# Side-chain swaps in a minibinder for coagulation factor XI

The target was an Apple domain of human coagulation factor XI.

Target sequence: CVTQLLKDTCFEGGDITTVFTPSAKYCQVVCTYHPRCLLFTFTAESPSEDPTRWFTCVLKDSVTETLPRVNRTAAISGYSFKQC

Starting binder: SAKELRKELKELKQEVLNQLKYIKKEAKKLSKEEKKIIDLVMEAVGLDLDEFEKKREELRKIAEGASKLNELIFQQYETFLMIMKKFEEEMNQ

The two are predicted to dock like this:
């Protein structure tokens, strides 16, 4: 059971949809209740002046339940509680 | 426990309020419609589930055919509604 949030980490690929959430913890809850979401990447703030890029929760699935990780400052990634 | 779920929901409500205040304060230019939907959702967060859900059609009409930001804020409203319903279901079990 993997519930730990991964600081400064972005999952690549697997995008289902993007939603606004106020935090990574909230993004994890949304992923948990989404029927297909297994993992996510959340970004709280961005240097972009476009507010649609702030507080983004990208919900993801993957047949292997894993995705490549890349280092990204201010991104927080994690896994759905479904696997618990 | 129901007590822990109510505490968690209260914290999530506060997080949503903080997020929307941040957007309203820090975005350089917001349209009238963007300011309106932000204010309405902030007001709605203080309501119980039944009253929160009643705002759905009003908010949908403001977001429909509007900016990307309005669509995301309305989607966040719908997501929060779903979470409130799930927490209420768990509290009743």
């Amino acid at each position: 059971c993997v519930t730990q949030l991964l600081k400064d980490t972005c999952f690549e690929g697997g995008d289902i949809t993007t939603v606004f959430t106020p935090s990574a913890k909230y993004c994890q809850v949304v992923c948990t209740y989404h029927p297909r979401c297994l993992l996510f990447t959340f970004t709280a703030e961005s240097p972009s002046e476009d507010p649609t890029r702030w507080f983004t929760c990208v919900l993801k699935d993957s047949v292997t339940e894993t995705l490549p990780r890349v280092n990204r400052t201010a991104a927080i990634s994690g896994y759905s509680f479904k696997q618990c | 426990s129901a007590k822990e779920l109510r505490k968690e929901l209260k914290e999530l409500k506060q997080e949503v309020l903080n997020q929307l205040k941040y957007i309203k304060k820090e975005a350089k230019k917001l349209s009238k419609e963007e300011k309106k939907i932000i204010d309405l959702v902030m007001e709605a967060v203080g309501l119980d589930l039944d009253e929160f859900e009643k705002k759905r059609e009003e908010l949908r009409k403001i977001a429909e055919g509007a900016s990307k930001l309005n669509e995301l804020i309305f989607q966040q409203y719908e997501t929060f509604l779903m979470i409130m319903k799930k927490f209420e279901e768990e509290m009743n079990q």

Binding was never measured; all structures and outcomes here are computed predictions.

1. The first variant changed the binder's phenylalanine 80 to tyrosine, which was predicted to be tolerated, with no real gain or loss. Phe80, in helix 4, rested against the target's Tyr26. Tyrosine, the same ring with a hydroxyl added, kept that packing and made a backbone hydrogen bond to Tyr26, while binder Glu8 reached the target's Lys25. The extra contacts brought no clear benefit, so the starting design remained the parent sequence.

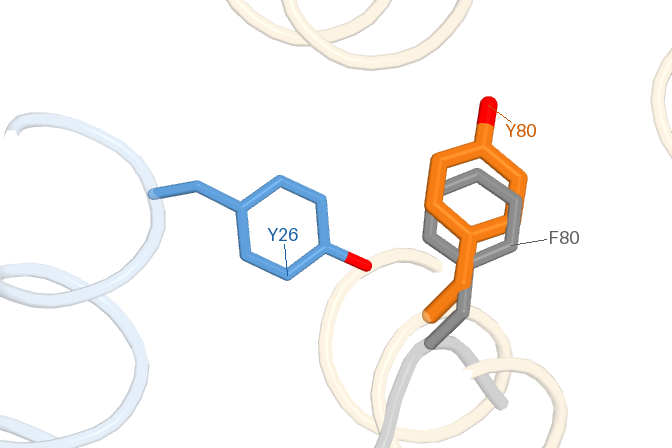
Phenylalanine 80 to tyrosine beside target Tyr26, with the old side chain in gray, the new one in orange and the target in blue. Only one of the repeated predictions is pictured each time, with dashes for its possible hydrogen bonds; the text goes by what most predictions agree on, which may be fewer bonds.

2. Pairing threonine 79 to asparagine with phenylalanine 80 to tyrosine gave a large predicted loss. Thr79, also in helix 4, had packed against the target's Val30, whereas Asn79 only grazed it and the nearby Val19, Phe20 and Tyr26. Tyr80 still met target Tyr26, and binder Gln19 gained a hydrogen bond to the backbone of target Thr21, but contacts with the target's Pro51 and Thr52 were lost. Comparison with variant 1 pointed to Asn79, perhaps because this sequence relied on threonine's methyl group to cover a nonpolar spot.

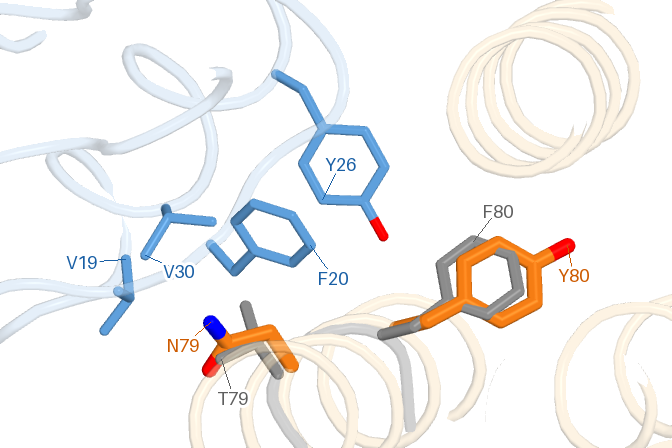
Threonine 79 to asparagine and phenylalanine 80 to tyrosine, with target Val19, Phe20, Tyr26 and Val30.

3. Swapping alanine 27 to valine and leucine 72 to phenylalanine made a far poorer predicted binder. Ala27, in a loop, had touched the target's Pro51 and Trp54, and Leu72, in helix 4, lay against the target's Phe20 and Thr52. The variant could not be placed reliably on the target. Both swaps added bulk, so crowding was plausible, though neither could be blamed individually.

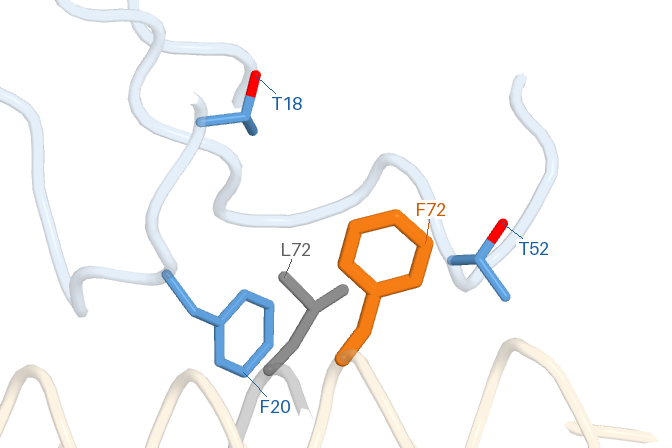
Leucine 72 to phenylalanine, with target Thr18, Phe20 and Thr52.

4. Changing glutamate 43 to lysine was expected to help slightly. This helix 2 position made no consistent contact with the target before or after its charge was reversed, so the contacts did not explain the gain. Lys43 became part of the parent sequence.

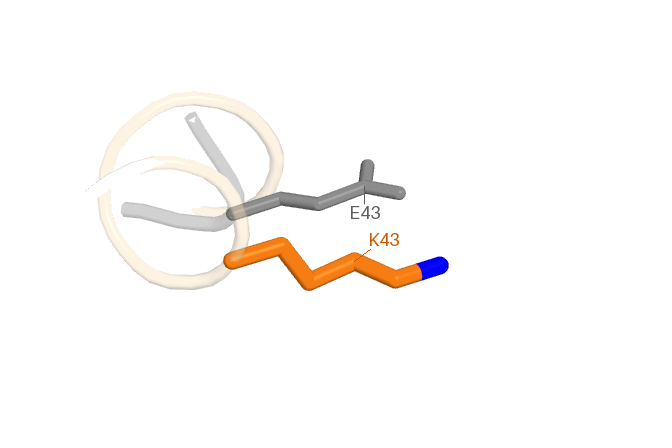
Glutamate 43 to lysine, with no target residue near enough to draw.

5. On the new parent, phenylalanine 80 to tyrosine was predicted to be severely damaging. Phe80 had packed against target Tyr26, but with tyrosine no dependable binding arrangement emerged. The same swap had been neutral in variant 1, which differed only at position 43, and nothing in the contacts accounted for the difference.

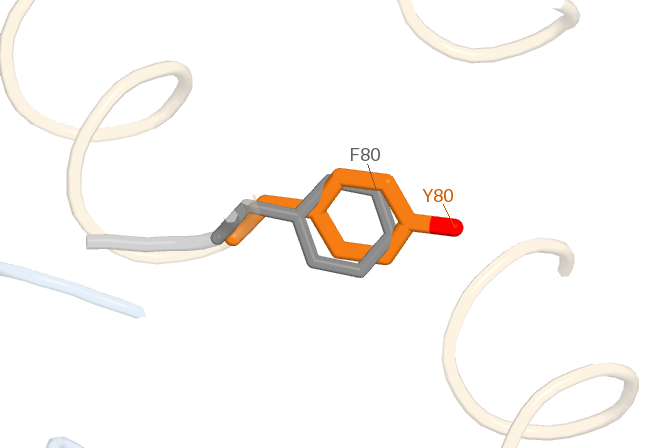
Phenylalanine 80 to tyrosine, with the parent binder overlaid on the variant's pose.

6. Threonine 79 to asparagine and phenylalanine 80 to tyrosine, now alongside Lys43, again produced a large predicted loss. The parent's residues had covered the target's Val30 and Tyr26, while the variant's position was uncertain. Since Tyr80 alone was already damaging on this parent, the result revealed little about Asn79.

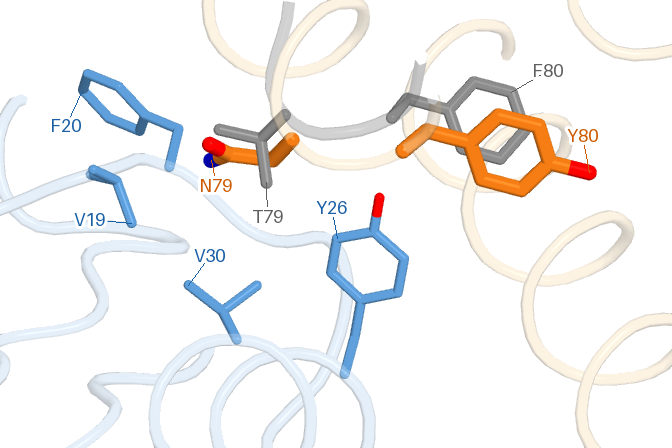
Threonine 79 to asparagine and phenylalanine 80 to tyrosine, shown near target Val19, Phe20, Tyr26 and Val30.

7. A variant combining glutamate 26 to methionine, alanine 27 to tyrosine and isoleucine 73 to methionine was expected to be a much weaker binder. In the parent, Glu26 at the end of helix 1 leaned on target Trp54, Ala27 on target Pro51 and Trp54, and Ile73 of helix 4 on target Phe20. No convincing complex was predicted after the swaps. As in variant 3, position 27 had grown, hinting at limited room beside the target's loop, although the other swaps could equally have been responsible.

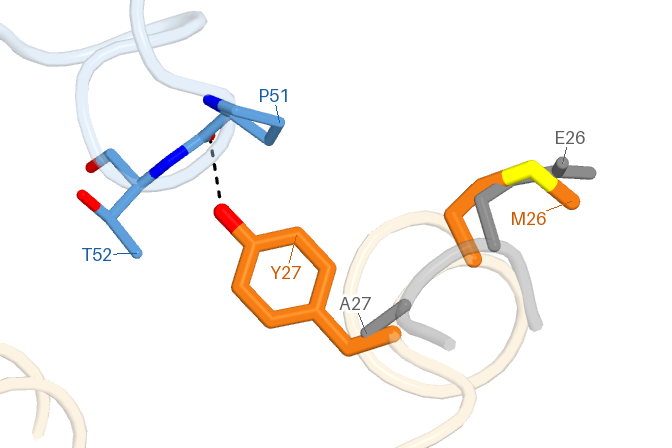
Alanine 27 to tyrosine and glutamate 26 to methionine near target Pro51 and Thr52, with the parent binder overlaid on the variant's pose.

8. Shortening glutamate 15 to aspartate was expected to hurt badly. From helix 1, Glu15 had packed against the target's Pro22 and hydrogen bonded to its Ser23; with aspartate, the binder had no well-defined placement. Aspartate keeps the negative charge but is one carbon shorter, and that reach may have mattered in this particular sequence.

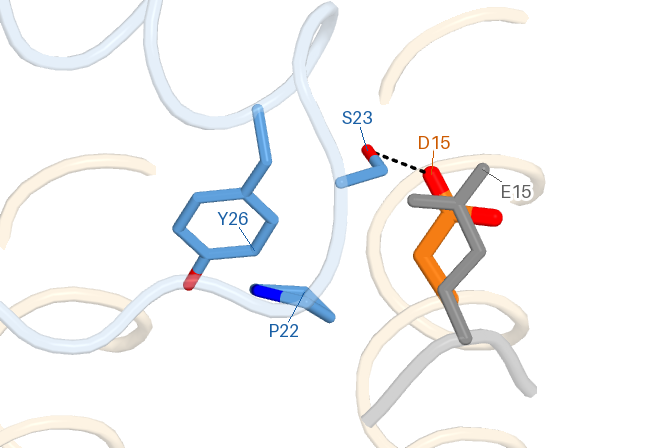
Glutamate 15 to aspartate, with target Pro22, Ser23 and Tyr26.

9. The swap of valine 16 to tyrosine yielded a much poorer predicted binder. Val16, in helix 1, had sat against the target's Pro22, a compact nonpolar side chain meeting a nonpolar ring. The variant's docking was unreliable, possibly because a large aromatic group could not fit without pushing the helix away.

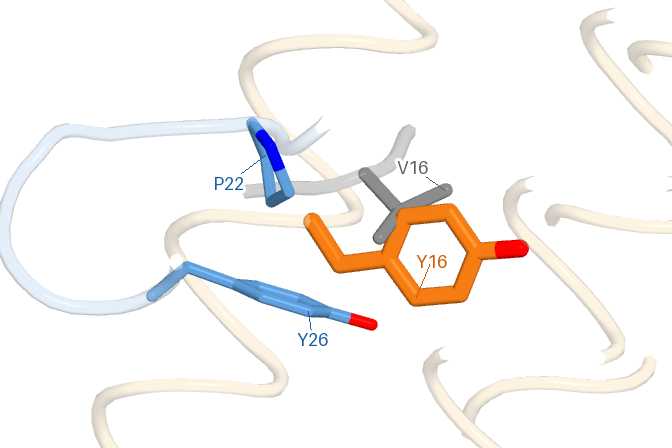
Valine 16 to tyrosine, with target Pro22 and Tyr26.

10. Together, tyrosine 22 to leucine, isoleucine 73 to valine and lysine 86 to phenylalanine caused a steep predicted loss. Tyr22 of helix 1 had spanned the target's Glu45, Trp54 and Phe55, while Ile73 and Lys86 of helix 4 met the target's Phe20 and Tyr33, respectively. The new complex was too uncertain to interpret. Smaller side chains at 22 and 73 may have covered the target's aromatic rings less well, but no swap was isolated.

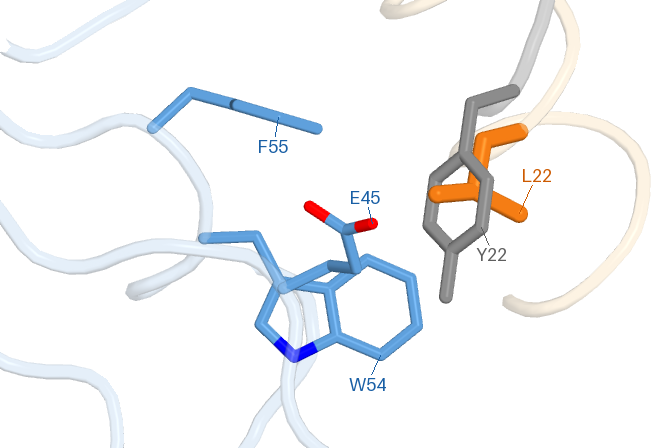
Tyrosine 22 to leucine, with target Glu45, Trp54 and Phe55.

11. Changing tyrosine 22 to valine, leucine 69 to isoleucine and phenylalanine 80 to aspartate was predicted to be highly damaging. Besides the contacts of Tyr22, this disturbed Leu69 of helix 4, which had touched the target's Phe20, Pro51 and Thr52, and Phe80, which lay on target Tyr26. The binder found no clear position. Burying a charge where a ring had been is usually costly, which made Asp80 a reasonable but unproven suspect.

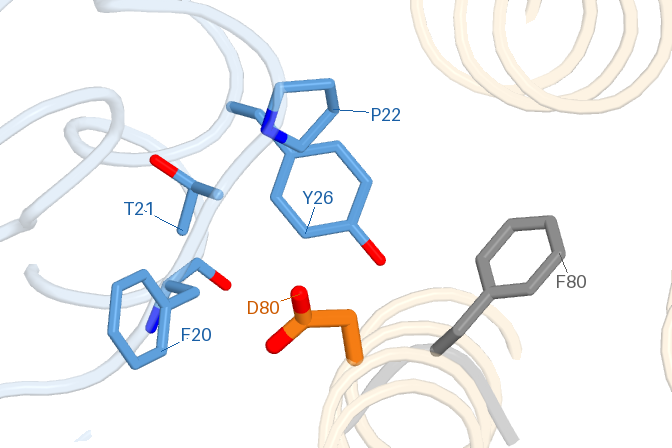
Phenylalanine 80 to aspartate, with target Phe20, Thr21, Pro22 and Tyr26.

12. On its own, tyrosine 22 to methionine left predicted binding about the same. Met22 kept the contact with target Glu45 but gave up Trp54 and Phe55. The binder's Leu12, Gln19 and Ile23 picked up the target's Val29, Phe20 and Pro51, respectively, while its Leu69 and Ile73 lost contacts. A ring at 22 thus seemed dispensable, perhaps because packing elsewhere on helix 1 compensated. The parent sequence kept Tyr22.

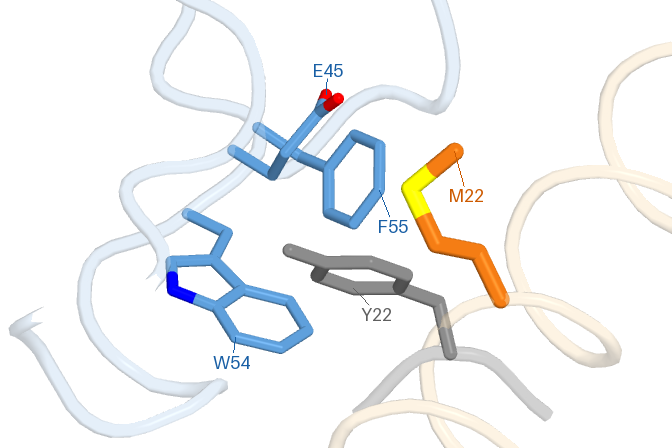
Tyrosine 22 to methionine, with target Glu45, Trp54 and Phe55.

13. Combining glutamate 15 to aspartate, threonine 79 to asparagine and phenylalanine 80 to tyrosine made a better predicted binder. Asp15 retained the packing on target Pro22 and the hydrogen bond to Ser23, and now packed against Ser23 too. Asn79 left the target's Val30 and only brushed Tyr26, with which Tyr80 made both packing contact and a backbone hydrogen bond. Binder Leu12, Gln19 and Gln76 gained the target's Lys25, Phe20 and Pro22, respectively, as binder Leu69 and Ile73 let go of Phe20. Split between variants 6 and 8, these same swaps had been very damaging. Together they may have let helices 1 and 4 settle into a slightly different fit. All three entered the parent sequence.

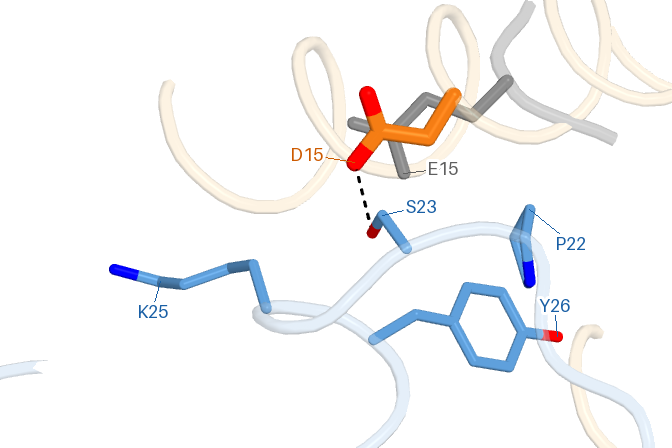
Glutamate 15 to aspartate, with target Pro22, Ser23, Lys25 and Tyr26.

14. Switching glutamate 26 to lysine led to a large predicted loss. Glu26 had rested on the target's Trp54, and after the charge reversal the binder could not be positioned with confidence. Lysine often sits well against tryptophan, so this contact offered no obvious explanation.

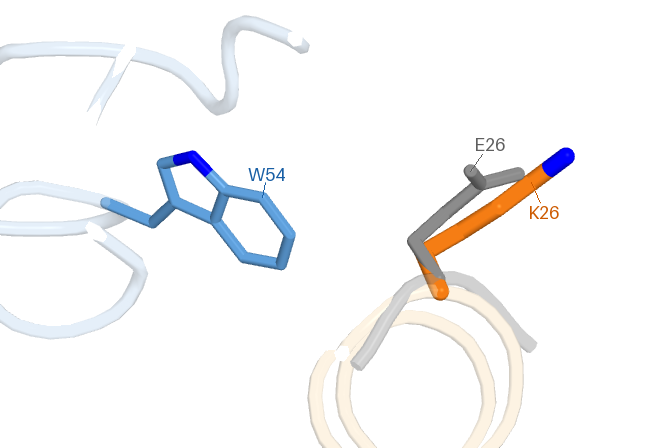
Glutamate 26 to lysine, with target Trp54.

15. Glutamate 26 to lysine together with phenylalanine 52 to valine was predicted to be advantageous. Lys26 packed against target Trp54 as glutamate had, and its long chain and positive charge may have suited the electron-rich ring. Binder Ile23 gained target Phe20, and binder Phe87 gained target Val29. The binder's position 52, in helix 3, had no lasting target contact with either side chain, yet it was the only difference from variant 14. Valine presumably acted indirectly, perhaps through the packing of the helices, though it was never tried without Lys26. Both swaps were kept.

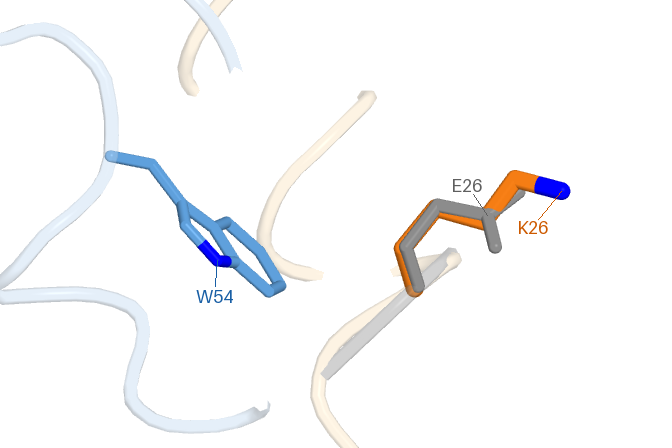
Glutamate 26 to lysine, shown beside target Trp54.

Variant 15 was the best design overall and a far better predicted binder than the start. It carried Asp15, Lys26, Lys43, Val52, Asn79 and Tyr80.

Final binder: SAKELRKELKELKQDVLNQLKYIKKKAKKLSKEEKKIIDLVMKAVGLDLDEVEKKREELRKIAEGASKLNELIFQQYENYLMIMKKFEEEMNQ

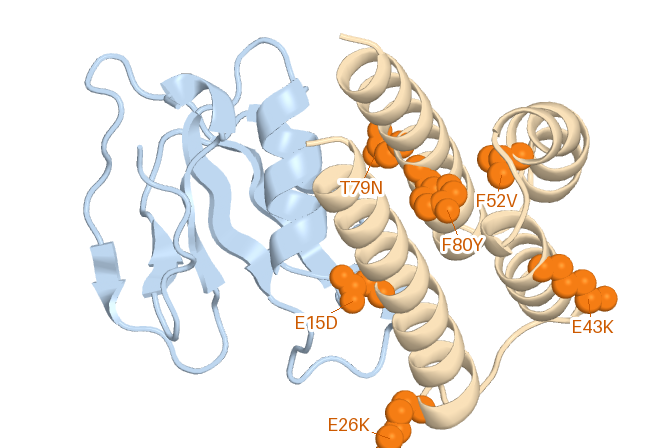
The final complex, with the target in pale blue, the binder in pale orange and the side chains that differ from the start as orange spheres.

The predictions favored a binder that covered the target's exposed aromatic and nonpolar residues with helices 1 and 4. On helix 1, that meant aliphatic side chains at Leu12 and Val16 for the target's Pro22 and Tyr26 patch, and Gln19, Tyr22 and Ile23 across its Phe20, Trp54 and Phe55, with methionine tolerated at 22. On helix 4, Leu69 and Leu72 covered the target's Phe20, Pro51 and Thr52, Gln76 met its Phe20 and Pro22, and an aromatic ring at 80 lay on its Tyr26. Met82, Ile83, Lys86 and Phe87 gathered around the target's Val29 and Tyr33.

Polar contacts completed the modelled interface: an acidic residue at 15 hydrogen bonded to target Ser23, Glu90 did so to target Tyr33, and Glu11 and Lys28 formed salt bridges with the target's Lys25 and Glu49. Many of these interface positions were never varied, so their preferences rested on the predicted structure alone.

The predictions disfavored a bulky tyrosine at 16 and, less certainly because other swaps came along, larger residues at 27 or 72, leucine or valine at 22, and aspartate at 80. They favored Asp15, Asn79 and Tyr80 only as a set, and Lys26 only with Val52, which argued for keeping each group together.